A binder at this site on thioredoxin from Robertkochia faced a surface of mixed chemistry. A short helical stretch offered alanines and a proline, which present little side chain to grip, while the adjoining loop combined hydrophobic groups with polar atoms that are costly to strip of water. The structures and binding outcomes described here were all inferred by computation, and none was observed experimentally.

Target sequence, possibly one domain of the protein: MNSVEGILFSGKNCGICTALKPKLSEVMNTYPGIDYRVVIAEEDPALAASHTVFNVPVLLILAEGREFRRYHGAFSLNEVKNDIDRLLSLMGD

Starting binder sequence: DEEDEERRRILKERLIAFIQFYWKFKAYAEEGSDEAREIYRKIREKLLILERIYKEDPKGFPLEFLEEILEFIRLFYEFLRLIESQ

In silico complex, binder last:
């Protein structure tokens, strides 16, 4: 019922994105209730622009369609996990 | 006021349009001349500034935001002229 989404905006020729993707996927797989996807910004410019994303990587965590957290660059996966845990606790999950 | 809210909405729509352009034409810039890549790099730097200004005061009317938009438009036309000459 309650929806939590994760969107990783990635890009072509992005070394940080390449290193981050498998690690973040492992983290997000521990949250089966989160709808997680990776978007290549060059392949969907309108979606990236609608979220004001113009550099990569950027991870968005959305709750009920609204932005809960935004992480850019080389961000901490532990911080992401802590924030998701807090969010799910607040939503009674 | 109402005119201030309308101006802010227009500025945000401009930022979104600029970001969409940035991603849409990135491949052309990366495969283009050194000059095209350099102009596109400057456009990216401009977008970083616009995003920061917008996030810090999305309801304000900073002259910096207008100045950065005008410079972006100039850079955008320079880029279009270069890729059109291909």

In the starting model, binder helix 1 lay across the site, with Trp23 touching target Ala41, Glu42, Pro45 and the loop from Val53 to Val56. Binder Ile19, Tyr22, Leu47, Leu48 and Glu51 gathered around target Phe54. Each round mutated the best binder so far, called the parent sequence.

## Round 1: E30N and L47A

The pair E30N and L47A was far inferior to the parent sequence by the score. No reliable bound pose emerged. Binder Leu47, in helix 2, had rested against target Phe54, whereas binder Glu30 had only grazed target Asn13. Shortening leucine to alanine plausibly removed support for the aromatic ring, although the two mutations were not separated.

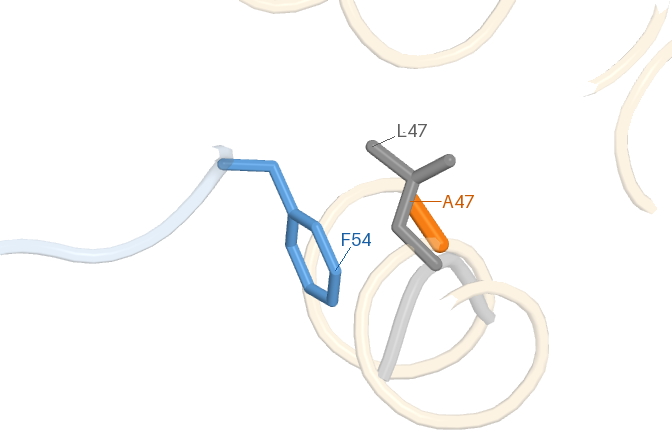
L47A near target Phe54, with the variant laid onto the earlier pose; in close-ups the old side chain is gray, the new one orange and target residues blue. The close-ups each come from a single predicted structure, whose polar contacts are dashed; the text goes by what most predictions agree on, which may be fewer bonds.

## Round 2: Y22F and P62V

Y22F with P62V proved superior by the score and became the parent sequence. Binder Phe22 packed against target Phe54 as tyrosine had, and binder Lys26 gained a hydrogen bond to the backbone of target Lys12. Position 62, in binder helix 3, had no lasting target contact before or after. Dropping a hydroxyl may have suited the nonpolar contact, or removing proline may have steadied the helix.

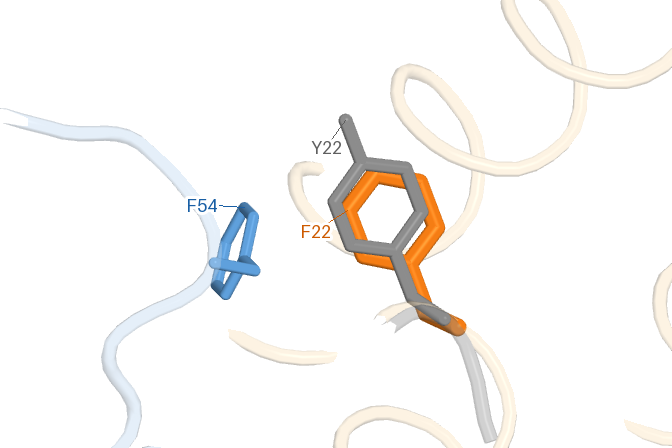
Y22F beside target Phe54.

## Round 3: L15S and W23Q

By the score, L15S with W23Q was markedly inferior, and the complex could not be modelled with confidence. Binder Leu15 had merely brushed target Thr52, but binder Trp23 had bridged the target's helix and loop and hydrogen-bonded to its Val53 backbone. Glutamine can donate a hydrogen bond but lacks the broad indole face, making that loss the likelier cause.

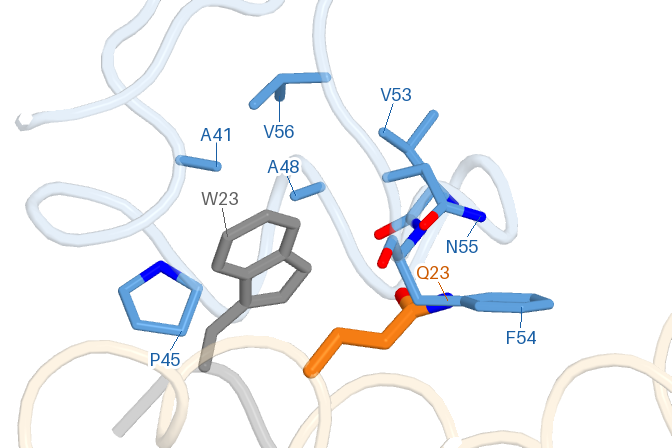
W23Q laid onto the earlier pose, with target Ala41, Pro45, Ala48 and Val53 to Val56.

## Round 4: I19V and L47E

Combining I19V and L47E gave a design far inferior by the score, with no dependable pose. Binder Ile19 had contacted target Ala49, Thr52 and Phe54, and binder Leu47 had touched the same phenylalanine. Valine removed a carbon while glutamate introduced a charge, so the pair may have disturbed the ring's nonpolar surroundings from two sides.

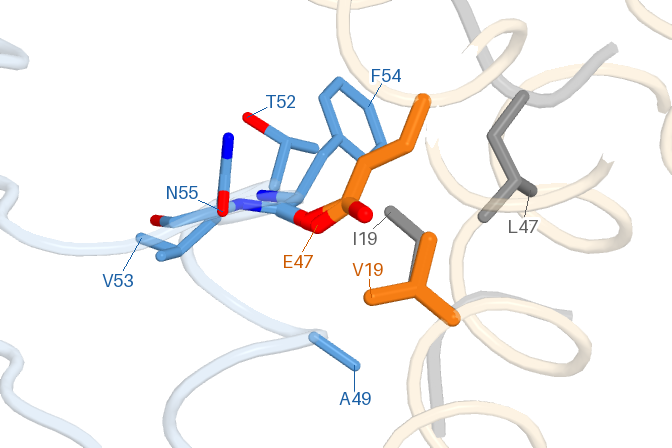
I19V and L47E with target Ala49 and Thr52 to Asn55.

## Round 5: I19G and K26V

I19G together with K26V was inferior by the score. Binder Gly19 scarcely reached target Ala49 and Phe54. Binder Val26 still touched target Glu42, but lost lysine's salt bridge to it and the hydrogen bond to target Lys12.

Elsewhere, binder Phe22 left target Phe54, and binder Glu30 came near the like charge of target Glu42. New packing of binder Leu15 on target Phe54, and of binder Trp23 on target Ala48, may have offset part of the loss.

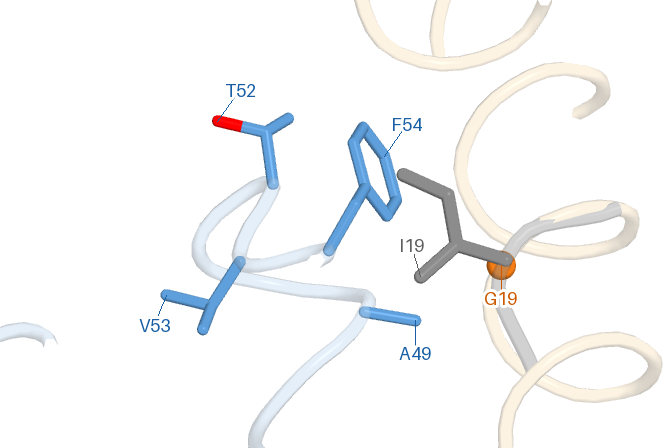
I19G with target Ala49, Thr52, Val53 and Phe54.

## Round 6: F21Q and K26V

The variant carrying F21Q and K26V was inferior by the score, and by a wide margin. Binder Val26 again touched target Glu42 without either of lysine's polar interactions, though binder Glu30 gained a hydrogen bond to target Asn13. Binder position 21 made no steady target contact in either form. Both setbacks involving K26V were consistent with a useful charge pair, but the contacts did not explain why this one was larger.

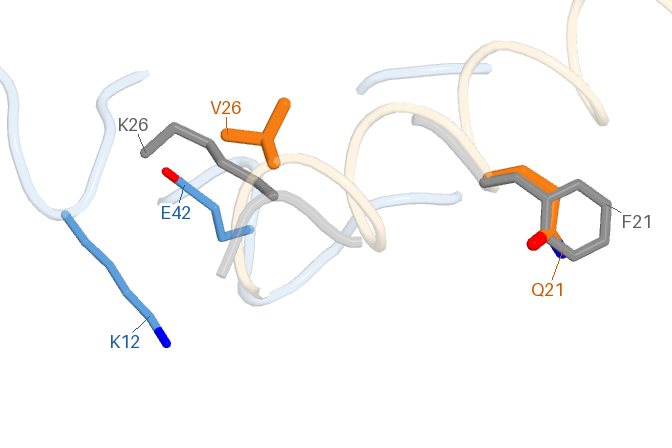
K26V and F21Q, shown with target Lys12 and Glu42.

## Round 7: R14I and F72M

With R14I and F72M, the design was superior by the score, and both mutations were carried forward. Neither binder position, in helices 1 and 3 respectively, held a steady target contact before or after. The contacts therefore offered no explanation; an effect on the binder's own packing was one possibility.

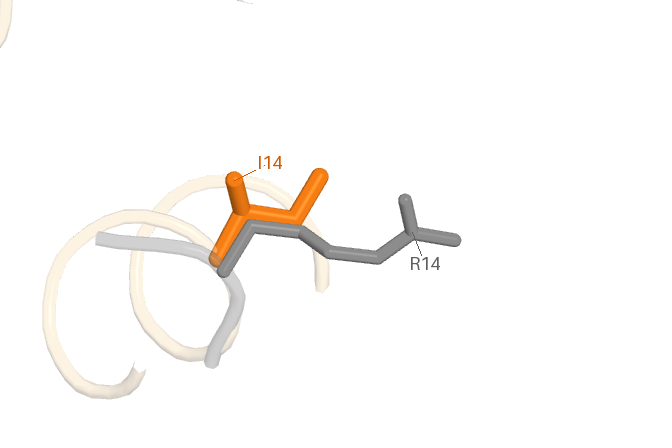
R14I, with no target residue close enough to be drawn.

## Round 8: Q20L and W23V

Q20L plus W23V came out greatly inferior by the score and yielded no trustworthy pose. Binder Gln20 had lain against target Pro45 and Ala46, next to the patch covered by binder Trp23. Valine is nonpolar, but has neither the indole's reach nor its hydrogen-bond donor. Hydrophobicity alone seemed insufficient at position 23, although Q20L may have contributed.

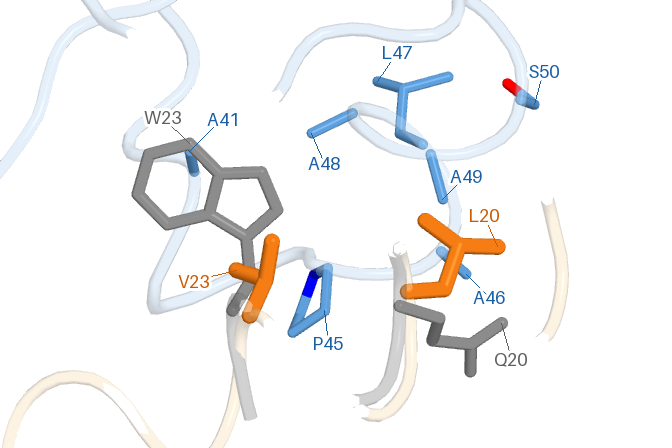
W23V and Q20L laid onto the earlier pose, with target Ala41 and Pro45 to Ser50.

## Round 9: L47Y and E51F

Introducing L47Y and E51F left the design far inferior by the score. Binder Tyr47 kept contact with target Phe54, but Phe51 lost the contact that glutamate had made with that ring. Three more contacts disappeared: binder Ile16 with target Ser50, binder Trp23's packing on target Val53, and binder Lys26's hydrogen bond to target Lys12. The added bulk on helix 2 may have shifted how helix 1 sat.

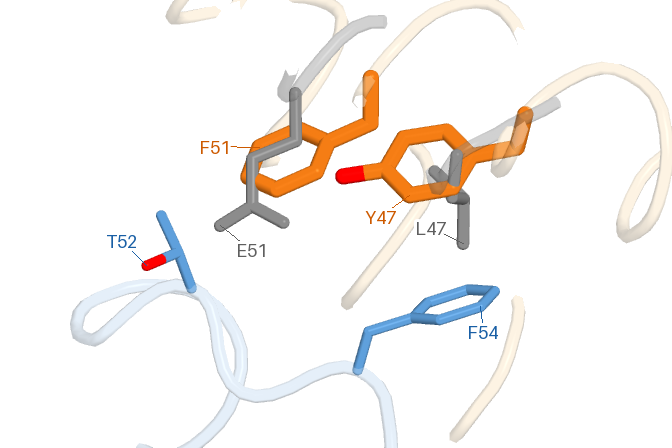
E51F and L47Y near target Thr52 and Phe54.

## Round 10: L47D and L48A

L47D and L48A were together much inferior by the score. Binder Asp47 still touched target Phe54, Ala48 no longer did, and binder Leu50 gained contact with the ring. Binder Lys26 lost its hydrogen bond to target Lys12. Exchanging two leucines for a carboxylate and a methyl group probably left the phenylalanine with poorer nonpolar cover.

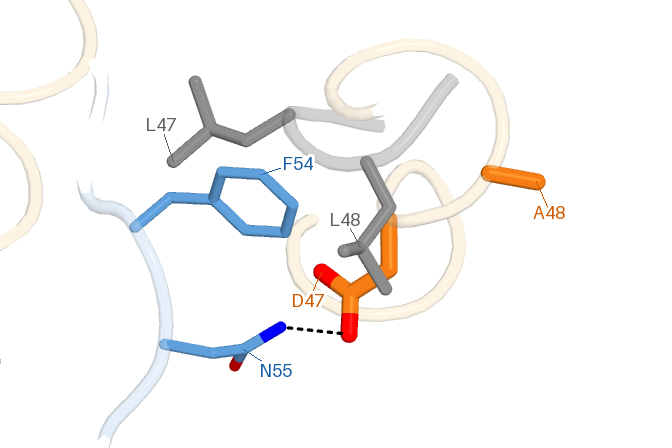
L47D and L48A with target Phe54 and Asn55, the old binder laid onto the new pose.

## Round 11: I16E and I19L

For I16E with I19L, the result was far inferior by the score. Both binder positions kept their partners: target Ala49 and Ser50 for Glu16, and target Ala49, Thr52 and Phe54 for Leu19. Binder Phe22, however, lost target Phe54. A carboxylate against alanine may have been costly to desolvate, or leucine's different branching may have displaced the neighboring rings.

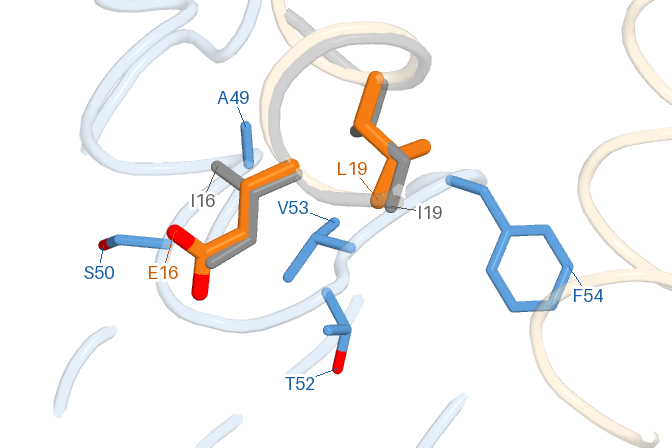
I19L and I16E with target Ala49, Ser50 and Thr52 to Phe54.

## Round 12: I16Y and R44K

I16Y with R44K was about level with the parent sequence by the score and was not retained. Binder Tyr16 added target Ala46 to its contacts with Ala49 and Ser50, and binder Lys44 hydrogen-bonded to target Asn55 as arginine had. Binder Glu51 also gained packing on target Thr52. Position 16 apparently had room for a ring, but the extra contacts brought no net predicted benefit.

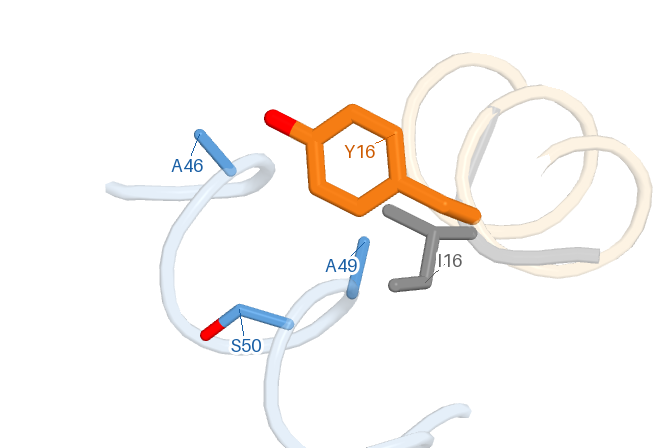
I16Y with target Ala46, Ala49 and Ser50.

## Round 13: I19Y and E30P

A design with I19Y and E30P ranked far inferior by the score, and its placement on the target was uncertain. Tyrosine may have fitted poorly where binder Ile19 had met target Ala49, Thr52 and Phe54. Binder Glu30 had hardly touched target Asn13, but proline, lacking a backbone amide hydrogen, could have distorted that part of helix 1.

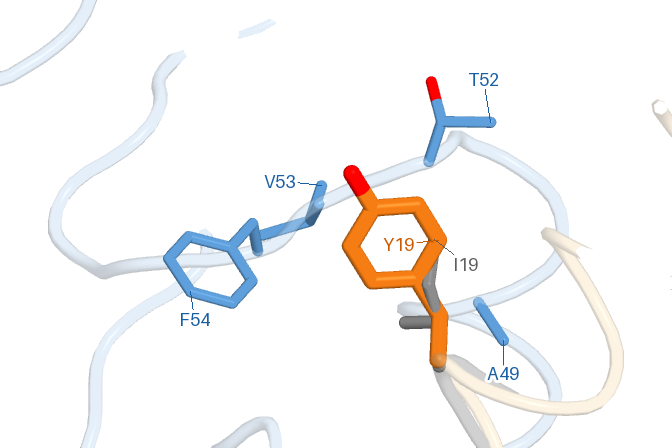
I19Y with target Ala49, Thr52, Val53 and Phe54.

## Round 14: I19F and F22L

Pairing I19F with F22L was also heavily inferior by the score. Binder Phe19 kept target Phe54 but lost Ala49 and Thr52, while binder Leu22 and Leu47 both lost Phe54. Binder Arg44 gained a hydrogen bond to that residue's backbone, and binder Lys26 lost its own to target Lys12. Moving the aromatic ring one helical turn evidently did not reproduce the original fit.

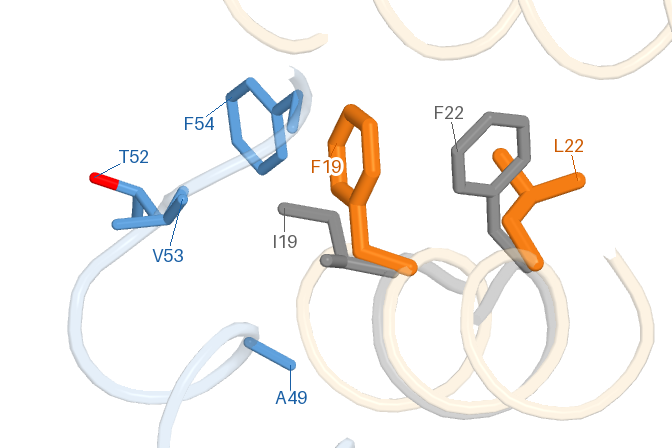
I19F and F22L with target Ala49, Thr52, Val53 and Phe54.

## Round 15: I19W and W23R

The score placed I19W with W23R far inferior to the parent sequence, and no convincing pose was found. Tryptophan was probably a poor match for binder Ile19's space beside target Ala49, Thr52 and Phe54. Arginine at binder position 23 could in principle pair with target Glu42, but its flexible, charged chain was unlikely to replace the indole's packing across helix and loop.

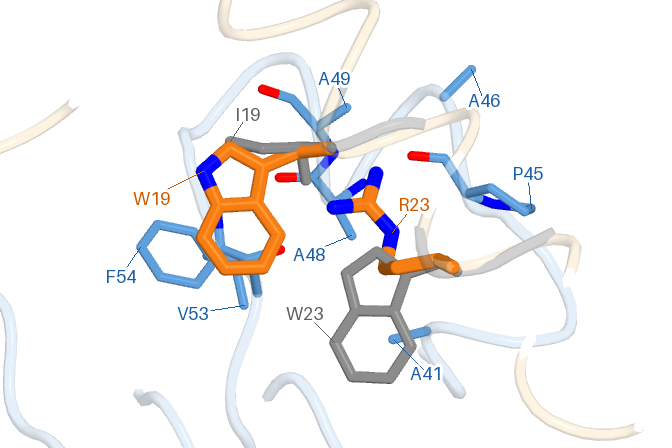
W23R and I19W laid onto the earlier pose, with target Ala41, Pro45, Ala46, Ala48, Ala49, Val53 and Phe54.

## Round 16: Q20E and L48Y

Q20E and L48Y made a design superior by the score, which became the parent sequence. Binder Glu20 packed on target Pro45 and Ala46 as the similarly shaped glutamine had, and binder Tyr48 kept leucine's contact with target Phe54. An aromatic face may have suited that ring better, but the unchanged partners did not reveal which mutation helped.

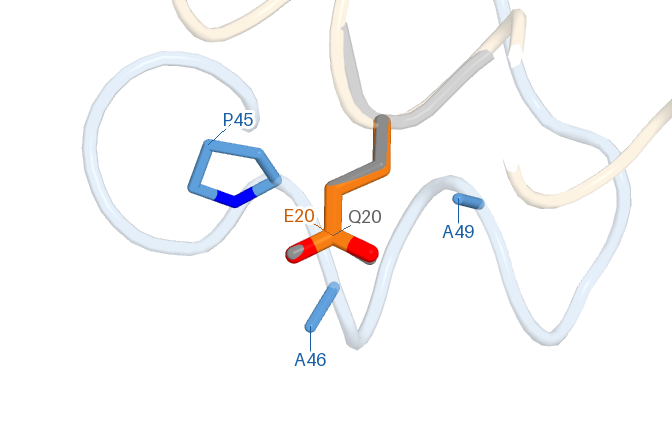
Q20E with target Pro45, Ala46 and Ala49.

## What the predictions favored

The best design came from round 16 and carried R14I, Q20E, Y22F, L48Y, P62V and F72M. It was far superior to the start by the score, with a confidently predicted interface.

Final binder sequence: DEEDEERRRILKEILIAFIEFFWKFKAYAEEGSDEAREIYRKIREKLYILERIYKEDPKGFVLEFLEEILEMIRLFYEFLRLIESQ

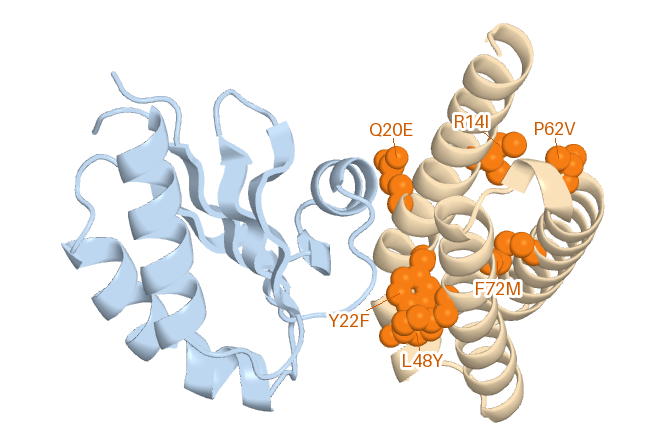
The whole final complex, with the target pale blue, the binder pale orange and side chains that differ from the start as orange spheres.

Because mutations came in pairs, preferences at single positions remained inferences. The predictions favored tryptophan at binder position 23, spanning the target's helix and loop and hydrogen-bonding to its Val53 backbone. They also favored enclosing target Phe54 with binder Ile19, aromatic rings at 22 and 48, Leu47 and Glu51. Every variant replacing binder Ile19, Trp23 or Leu47 fared worse, even with chemically similar substitutes at position 19.

Around this core, the models favored binder Lys26 for its salt bridge to target Glu42, an uncharged isoleucine or tyrosine at 16 against target Ala49 and Ser50, and glutamate or glutamine at 20 over target Pro45, which binder Lys24 also touched. They argued against acidic residues at binder positions 16 and 47, rings at 19, 47 and 51, and any trade of the Trp23 indole for a smaller or more flexible side chain.